A nanobody against the C-terminal domain of TonB

The starting design is a nanobody that sits against a helix, a strand and nearby loops of its target, the C-terminal region of a TonB protein from Chitinophaga.

Target sequence: MNVFTQVDHMPEYPGGKAALAKFLVKNFRYPEQEQFQATFFCRFVIDTTGKVIAAGILNKSLAEWSPAERALVNAVTKMPKWKPGSCAGKVVPVLFVLPLRL

Starting nanobody: QVQLQESGGGLVQAGGSLRLSCAASGSTFFIPLRGWYRQAPGKQRELLASITRGGSTNYADSVKDRFTISRDNAKNTVYLQINSLKPEDTAVYYCNSRLSVLPGVTLDYWGQGTQVTVSS

Here is the predicted structure of the unmutated complex.
């Protein structure tokens, strides 16, 4: 599957960035008693149906994820379908990088 | 559904002290509770004190020798110790939390306020 990083129309979360922020605040189950981690770079693919797939942490293998990063990836996999991205009038899968700062 | 609940207000004589509390609920992570404000009738809401996630504090000049902000991360609660109270400190005291979890998006949360009344 060829995943795009630059497209004419980026994927959109239903309700926009404000709705996405509210989703994250509600669903990110930050681990108790862990030393606080404020900055995250989550990545995932929005496929041609709007489904979130291949969620992970930018530039890290699974073994490198902190407990908080694992919890963030878990929250991200629960997102509803997005409006998919498009390029040249065609719906395409798009890599989305989500920077998060608590 | 983040909710902030202030408590600890009341009637106190001049020179007295109160400890205000602001508990946060409805979130699964530590809320960066950022500040305490007050608003007297007919006046604008003013910032009194702020505290960062890391514990750094800032105070309005009018209160910096009398007020102390602190936080208890285990209880997800921020406190304001208000000492040497004067009648001009009479106001509704509000806590605020500002969350900037995504670039270009800021979520502001306010409590309902707690009344502090200082009698002369």

All structures and binding outcomes here come from computation, and none has been measured. Residues are numbered sequentially along each chain, without an antibody numbering scheme.

The binder's third binding loop, CDR3, lays Leu99, Val101, Leu102, Val105 and Leu107 against the target helix from Lys17 to Val25. The backbone of Val101 also hydrogen-bonds to that of Arg101 in the target strand. CDR1 meets the target loop around Tyr30, and Arg53 of CDR2 rests on target Phe36. Each step alters the running best, which at first is this design.

Step 1. Binder Val101 touches target Ala21 and Leu100 as well as pairing with the strand. What comes of putting the smaller alanine in place of Val101?

Prediction: The variant performs about the same in silico, and the running best stays. Alanine keeps the backbone bond and the contact with target Leu100 but loses Ala21, while binder Pro103 loses its hydrogen bond to target Lys17. Valine's extra methyl groups appear dispensable, perhaps because the backbone does much of the work here.

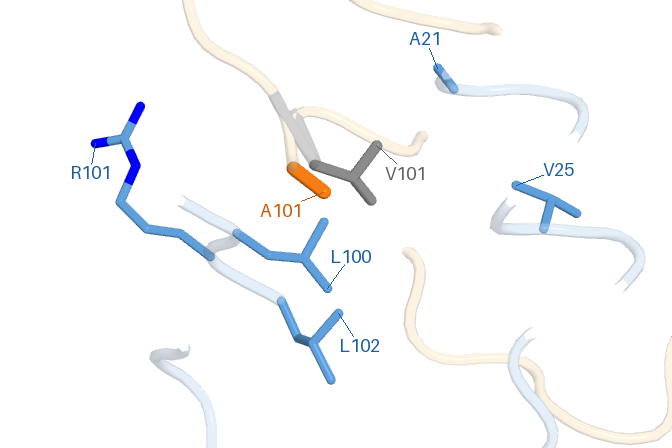
Alanine in place of Val101 near target Ala21, Leu100 and Arg101, with the old side chain gray, the new one orange and target residues blue. Dashes in these pictures mark polar contacts in a single prediction; the text goes by what most predictions agree on, which may be fewer bonds.

Step 2. Binder Phe29 nestles against target Val25, Tyr30 and Leu102, while binder Pro103 touches target Pro99 and hydrogen-bonds through its backbone to Lys17. How does the design fare with tyrosine in place of Phe29 and serine in place of Pro103?

Prediction: It is less likely to bind, by the model, and is set aside. No reliable pose emerges. Burying a hydroxyl or loosening the loop by removing proline could each be costly, but the two effects cannot be separated.

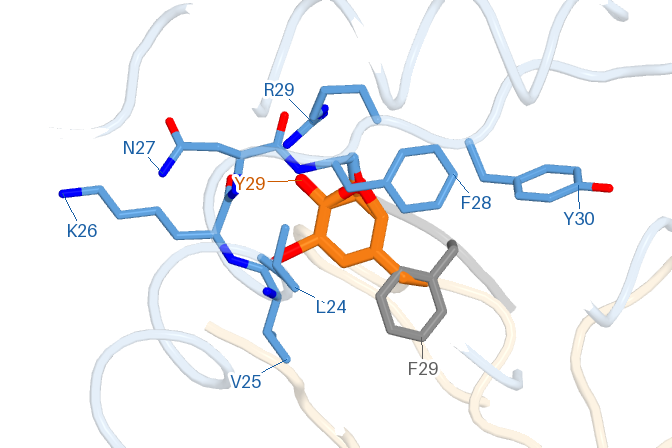
Tyrosine in place of Phe29, near target Val25, Phe28 and Tyr30.

Step 3. Binder Ser27 only grazes target Val25, and binder Pro103 lies against target Pro99 and Lys17. What about aspartate in place of Ser27 with tryptophan in place of Pro103?

Prediction: The pair is predicted to weaken binding and is dropped. Its placement is uncertain, so contacts offer no explanation. Both variants lacking Pro103 fall behind, which hints that the rigid ring is useful, though each carries another substitution.

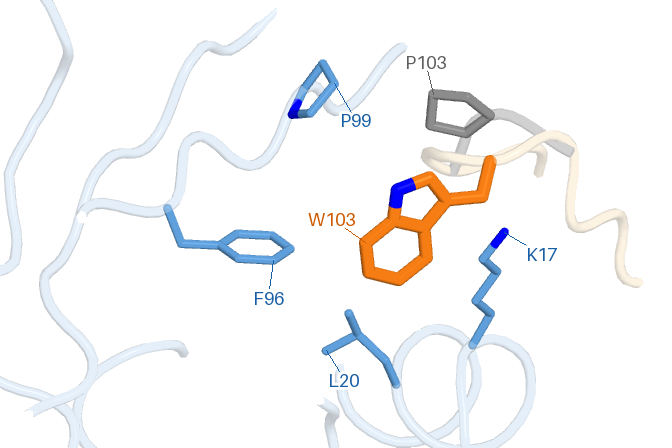
Tryptophan in place of Pro103, near target Lys17, Leu20, Phe96 and Pro99.

Step 4. Binder Val101 touches target Ala21 and Leu100, and binder Val105 leans on target Lys17. What follows from alanine in place of Val101 together with arginine in place of Val105?

Prediction: This variant underperforms in silico and is not kept. Because the alanine alone makes little difference, suspicion falls on the arginine. There is no dependable structure to inspect, but its positive charge may be unwelcome beside the target lysine.

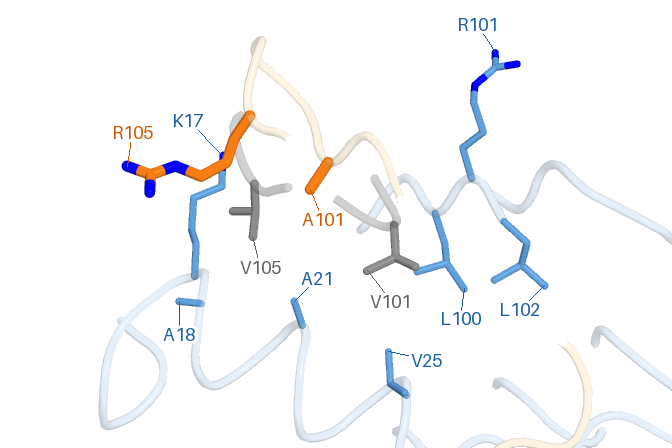
Alanine in place of Val101 and arginine in place of Val105, laid onto the earlier design's pose near target Lys17, Ala21 and Leu100.

Step 5. Binder Ser100 makes only glancing contact with target Arg101. What does asparagine in place of Ser100 do?

Prediction: Modelled binding is essentially unchanged, so serine stays. Asparagine brushes the same arginine just as lightly, suggesting that neither polar side chain contributes much.

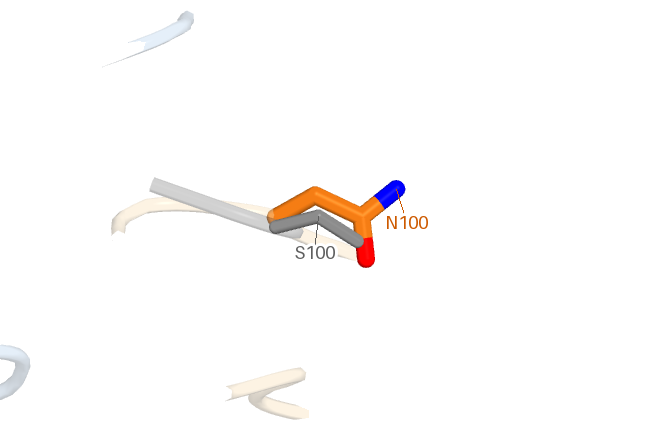
Asparagine in place of Ser100, with no target residue close enough to be drawn.

Step 6. Binder Leu99 rests on target Val25, and binder Val101 on target Ala21 and Leu100. What happens with phenylalanine in place of Leu99 and alanine in place of Val101?

Prediction: The design is far more likely to bind, by the model, and becomes the running best. Phe99 spans target Ala21 and Val25, one helical turn apart. Ala101 keeps the backbone bond and touches target Leu102, although binder Pro103 again loses its bond to target Lys17. Since alanine alone is neutral, the gain probably comes from the broad ring covering a nonpolar face of the helix, possibly helped by the room alanine leaves.

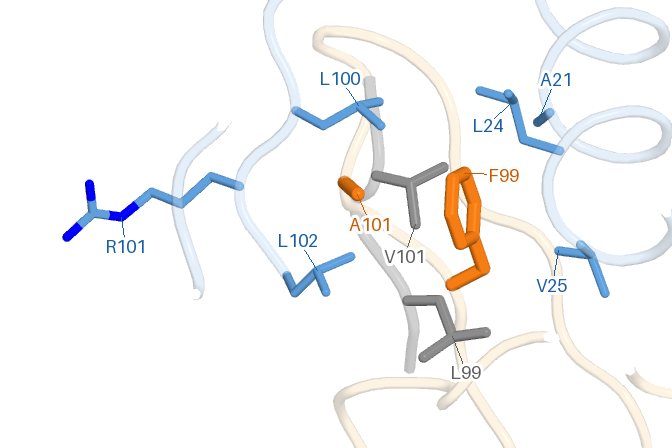
Phenylalanine in place of Leu99 and alanine in place of Val101, near target Ala21, Val25, Arg101 and Leu102.

Step 7. Binder Ile31 touches target Val25, while Gly104 in CDR3 has no lasting contact with the target. Where do leucine in place of Ile31 and tyrosine in place of Gly104 take the design?

Prediction: Together they are predicted to weaken binding greatly, and the running best stands. The complex cannot be placed with confidence. One substitution moves a side-chain branch and the other restricts a flexible backbone, and this step alone cannot say which matters.

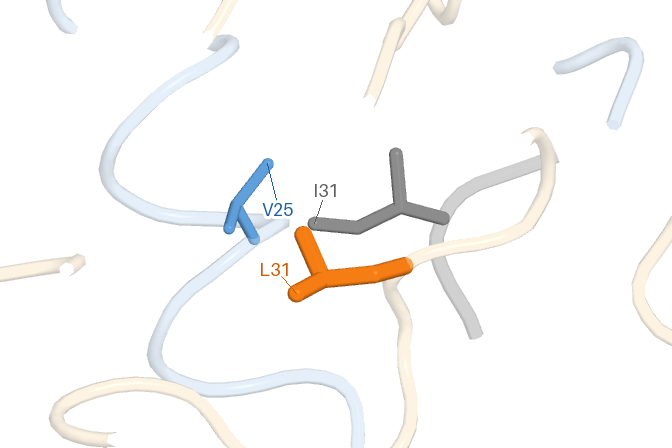
Leucine in place of Ile31, beside target Val25.

Step 8. Binder Leu107 lies against Ala21 and Lys22 of the target helix. How does that surface take histidine in place of Leu107?

Prediction: The variant underperforms by a wide margin in silico, so leucine remains. No trustworthy pose is available. Leucine plausibly suits the alanine methyl and the hydrocarbon stem of lysine better than a flat, polar ring does.

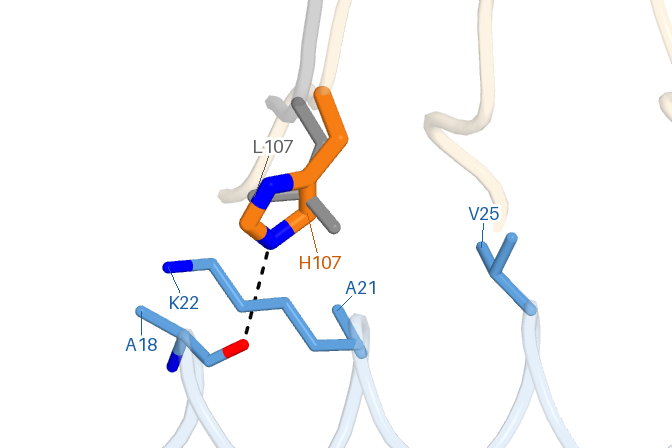
Histidine in place of Leu107, near target Ala18, Ala21, Lys22 and Val25.

Step 9. Binder Arg53 rests on target Phe36, and binder Gly104 has no steady partner. What should we expect of proline in place of Arg53 with tyrosine in place of Gly104?

Prediction: Binding becomes much less likely, by the model, and the pair is set aside without a settled pose. The tyrosine is shared with step 7, making it a suspect, though neither step isolates it.

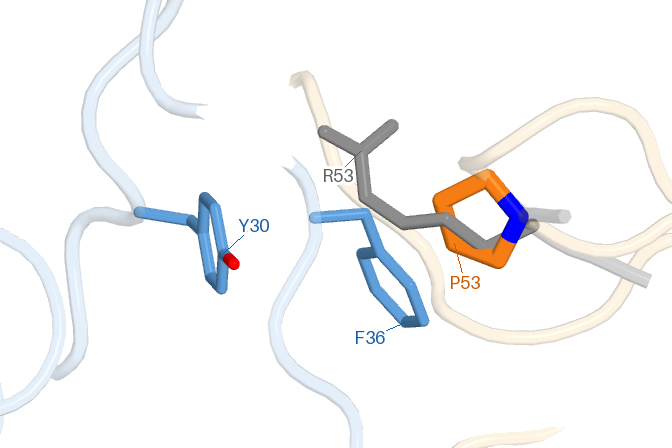
Proline in place of Arg53, near target Tyr30 and Phe36.

Step 10. Binder Phe99 covers target Ala21 and Val25. What is the effect of arginine in place of Phe99?

Prediction: Computed binding weakens sharply, and phenylalanine is retained. The new contacts are unresolved, but the likely trouble is that a charged group replaces the ring on a patch with nothing to balance the charge.

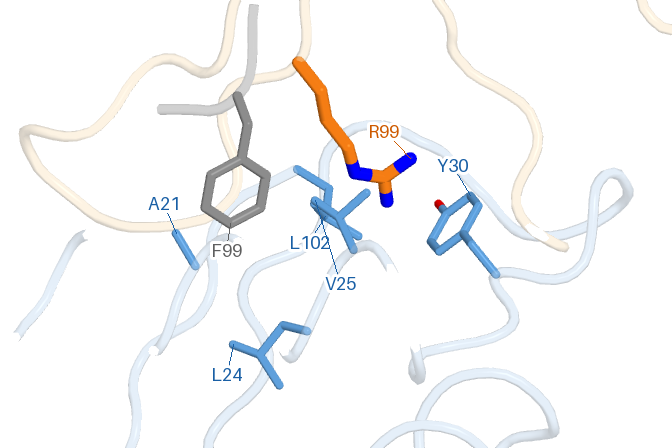
Arginine in place of Phe99, near target Ala21, Leu24 and Val25.

Step 11. Binder Leu102 sits among target Leu20, Ala21, Leu24, Leu98 and Leu100, with binder Phe99 on target Ala21 and Val25. What if we have lysine in place of Leu102 and arginine in place of Phe99?

Prediction: This design heavily underperforms the running best in silico and is discarded. It has no convincing pose. Lysine would presumably be costly to bury among leucines, but the arginine alone already causes a large loss, so lysine's share is unknown.

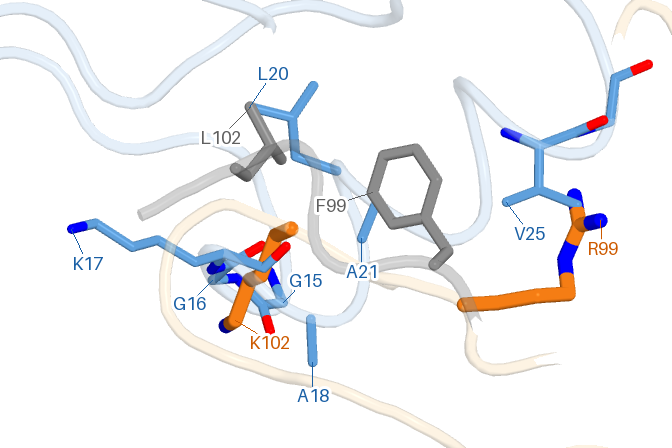
Lysine in place of binder Leu102 and arginine in place of Phe99, laid onto the earlier design's pose near target Leu20, Ala21 and Val25.

Step 12. Binder Pro32 touches the target's last residue, Leu102, and binder Arg53 touches target Phe36. How do tyrosine in place of Pro32 and proline in place of Arg53 fare?

Prediction: They are predicted to strengthen binding, and both enter the running best. Tyr32 reaches target Val25, and Pro53 keeps the contact with target Phe36. Binder Ile31 gains target Tyr30 and Leu102, and binder Val105 gains target Ala18. Removing proline may let CDR1 settle more closely, but the credit belongs to the pair.

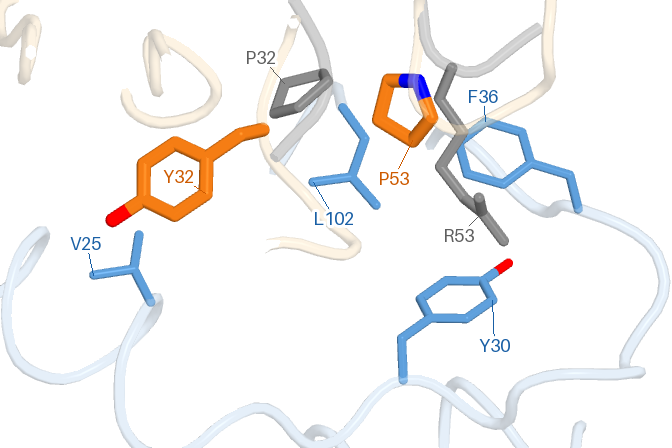
Tyrosine in place of Pro32 and proline in place of Arg53, near target Val25, Tyr30, Phe36 and Leu102.

Step 13. Binder Ile31 now contacts target Val25, Phe28, Tyr30 and Leu102. In this setting, what does leucine in place of Ile31 do by itself?

Prediction: It outperforms the running best in silico and is carried forward. Leu31 keeps target Phe28, Tyr30 and Leu102 while giving up Val25, so the contacts alone do not explain the gain. Branching farther from the backbone may fit this aromatic pocket more comfortably. As step 7 now shows, a losing pair can contain a substitution that helps in another setting.

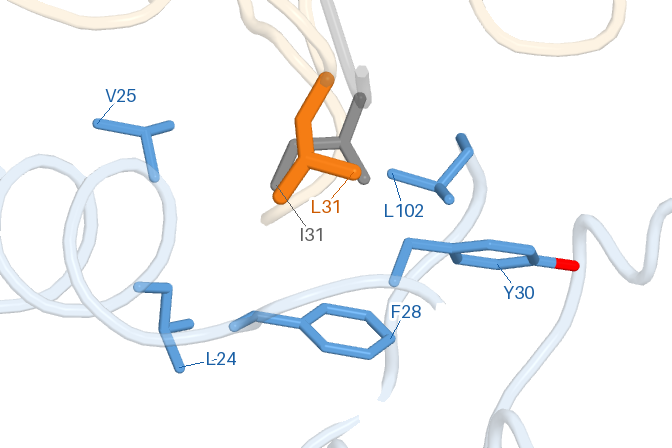
Leucine in place of Ile31, near target Val25, Phe28, Tyr30 and Leu102.

Step 14. Binder Gly104 now just brushes target Lys17. What results from tyrosine in place of Gly104 alone?

Prediction: The model makes the variant less likely to bind, and glycine stays. Tyrosine skims the same lysine and gains no real packing. All the variants with this tyrosine lose ground, perhaps because the loop needs a backbone shape that glycine adopts more easily.

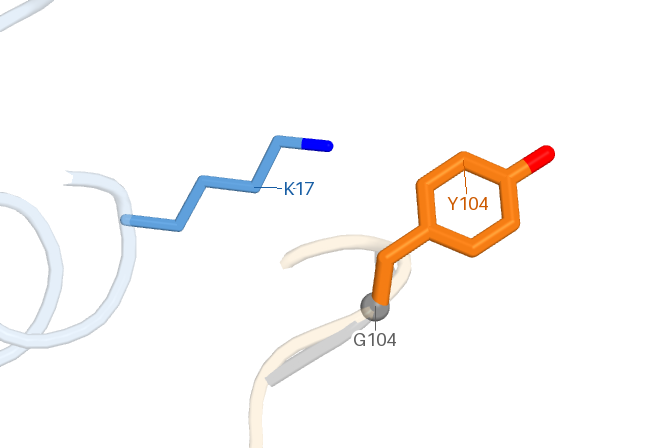
Tyrosine in place of Gly104, beside target Lys17.

Step 15. Binder Ala101 fits against target Leu100, Arg101 and Leu102 while holding its backbone bond, and binder Leu107 meets target Ala21, Lys22 and Val25. What about leucine in place of Ala101 and phenylalanine in place of Leu107?

Prediction: A large loss of binding is predicted, and neither is kept. The pose is too uncertain to read. Both substitutions add nonpolar bulk, so crowding at one or both sites is a reasonable guess.

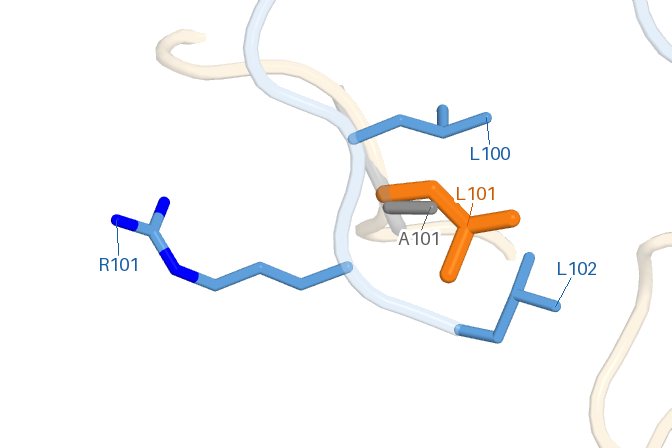
Leucine in place of Ala101, near target Leu100, Arg101 and Leu102.

Step 16. Binder Phe99 lies over target Ala21 and Val25, and binder Gly104 grazes target Lys17. How does the design respond to histidine in place of Phe99 and serine in place of Gly104?

Prediction: It falls far behind the running best in silico and is dropped, with no clear pose. Histidine is a smaller, more polar ring and serine is less flexible than glycine, so either could be responsible.

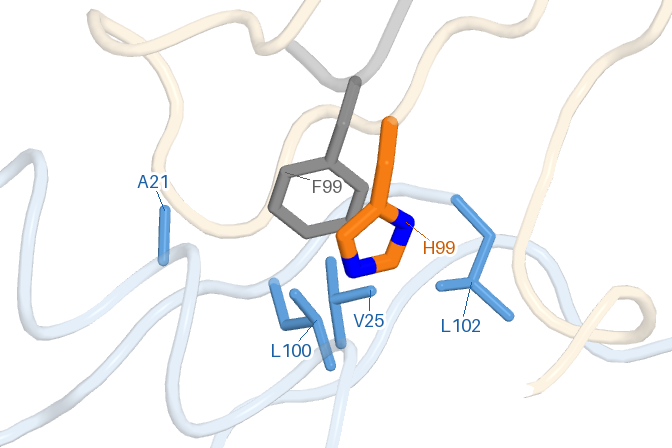
Histidine in place of Phe99, near target Ala21, Val25, Leu100 and Leu102.

The best design overall is the one from step 13, which is far more likely to bind than the start, by the model. It carries Leu31, Tyr32, Pro53, Phe99 and Ala101.

Final nanobody: QVQLQESGGGLVQAGGSLRLSCAASGSTFFLYLRGWYRQAPGKQRELLASITPGGSTNYADSVKDRFTISRDNAKNTVYLQINSLKPEDTAVYYCNSRFSALPGVTLDYWGQGTQVTVSS

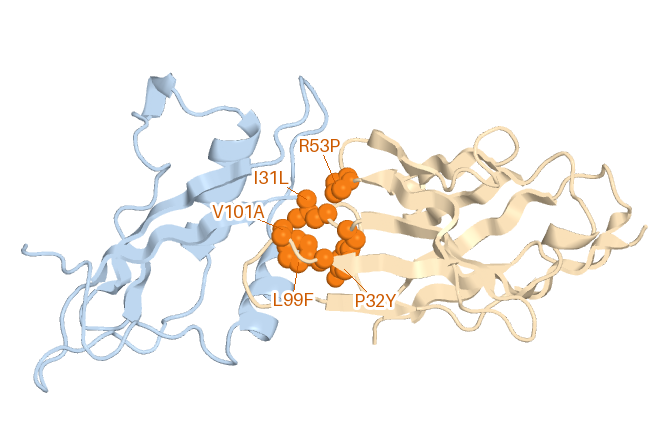
The final complex, with the target pale blue, the binder pale orange and the side chains that differ from the start as orange spheres.

What, then, does this target want? The predictions favor nonpolar cover for its helix: phenylalanine at binder position 99 over target Ala21 and Val25, leucine at 102 between helix and strand, valine at 105 and leucine at 107. At binder position 101, alanine is enough to accompany the backbone bond to target Arg101. Outside CDR3, they favor Leu31 against target Phe28, Tyr30 and Leu102, along with the pair of Tyr32 on target Val25 and Pro53 on target Phe36.

The predictions disfavor charged or polar side chains facing the helix, most clearly arginine at binder position 99 and histidine at 107, and probably arginine at 105. They favor keeping Gly104 over tyrosine. More tentatively, since the evidence comes from paired substitutions, they favor keeping Pro103 and avoiding extra bulk at 101 and 107 together.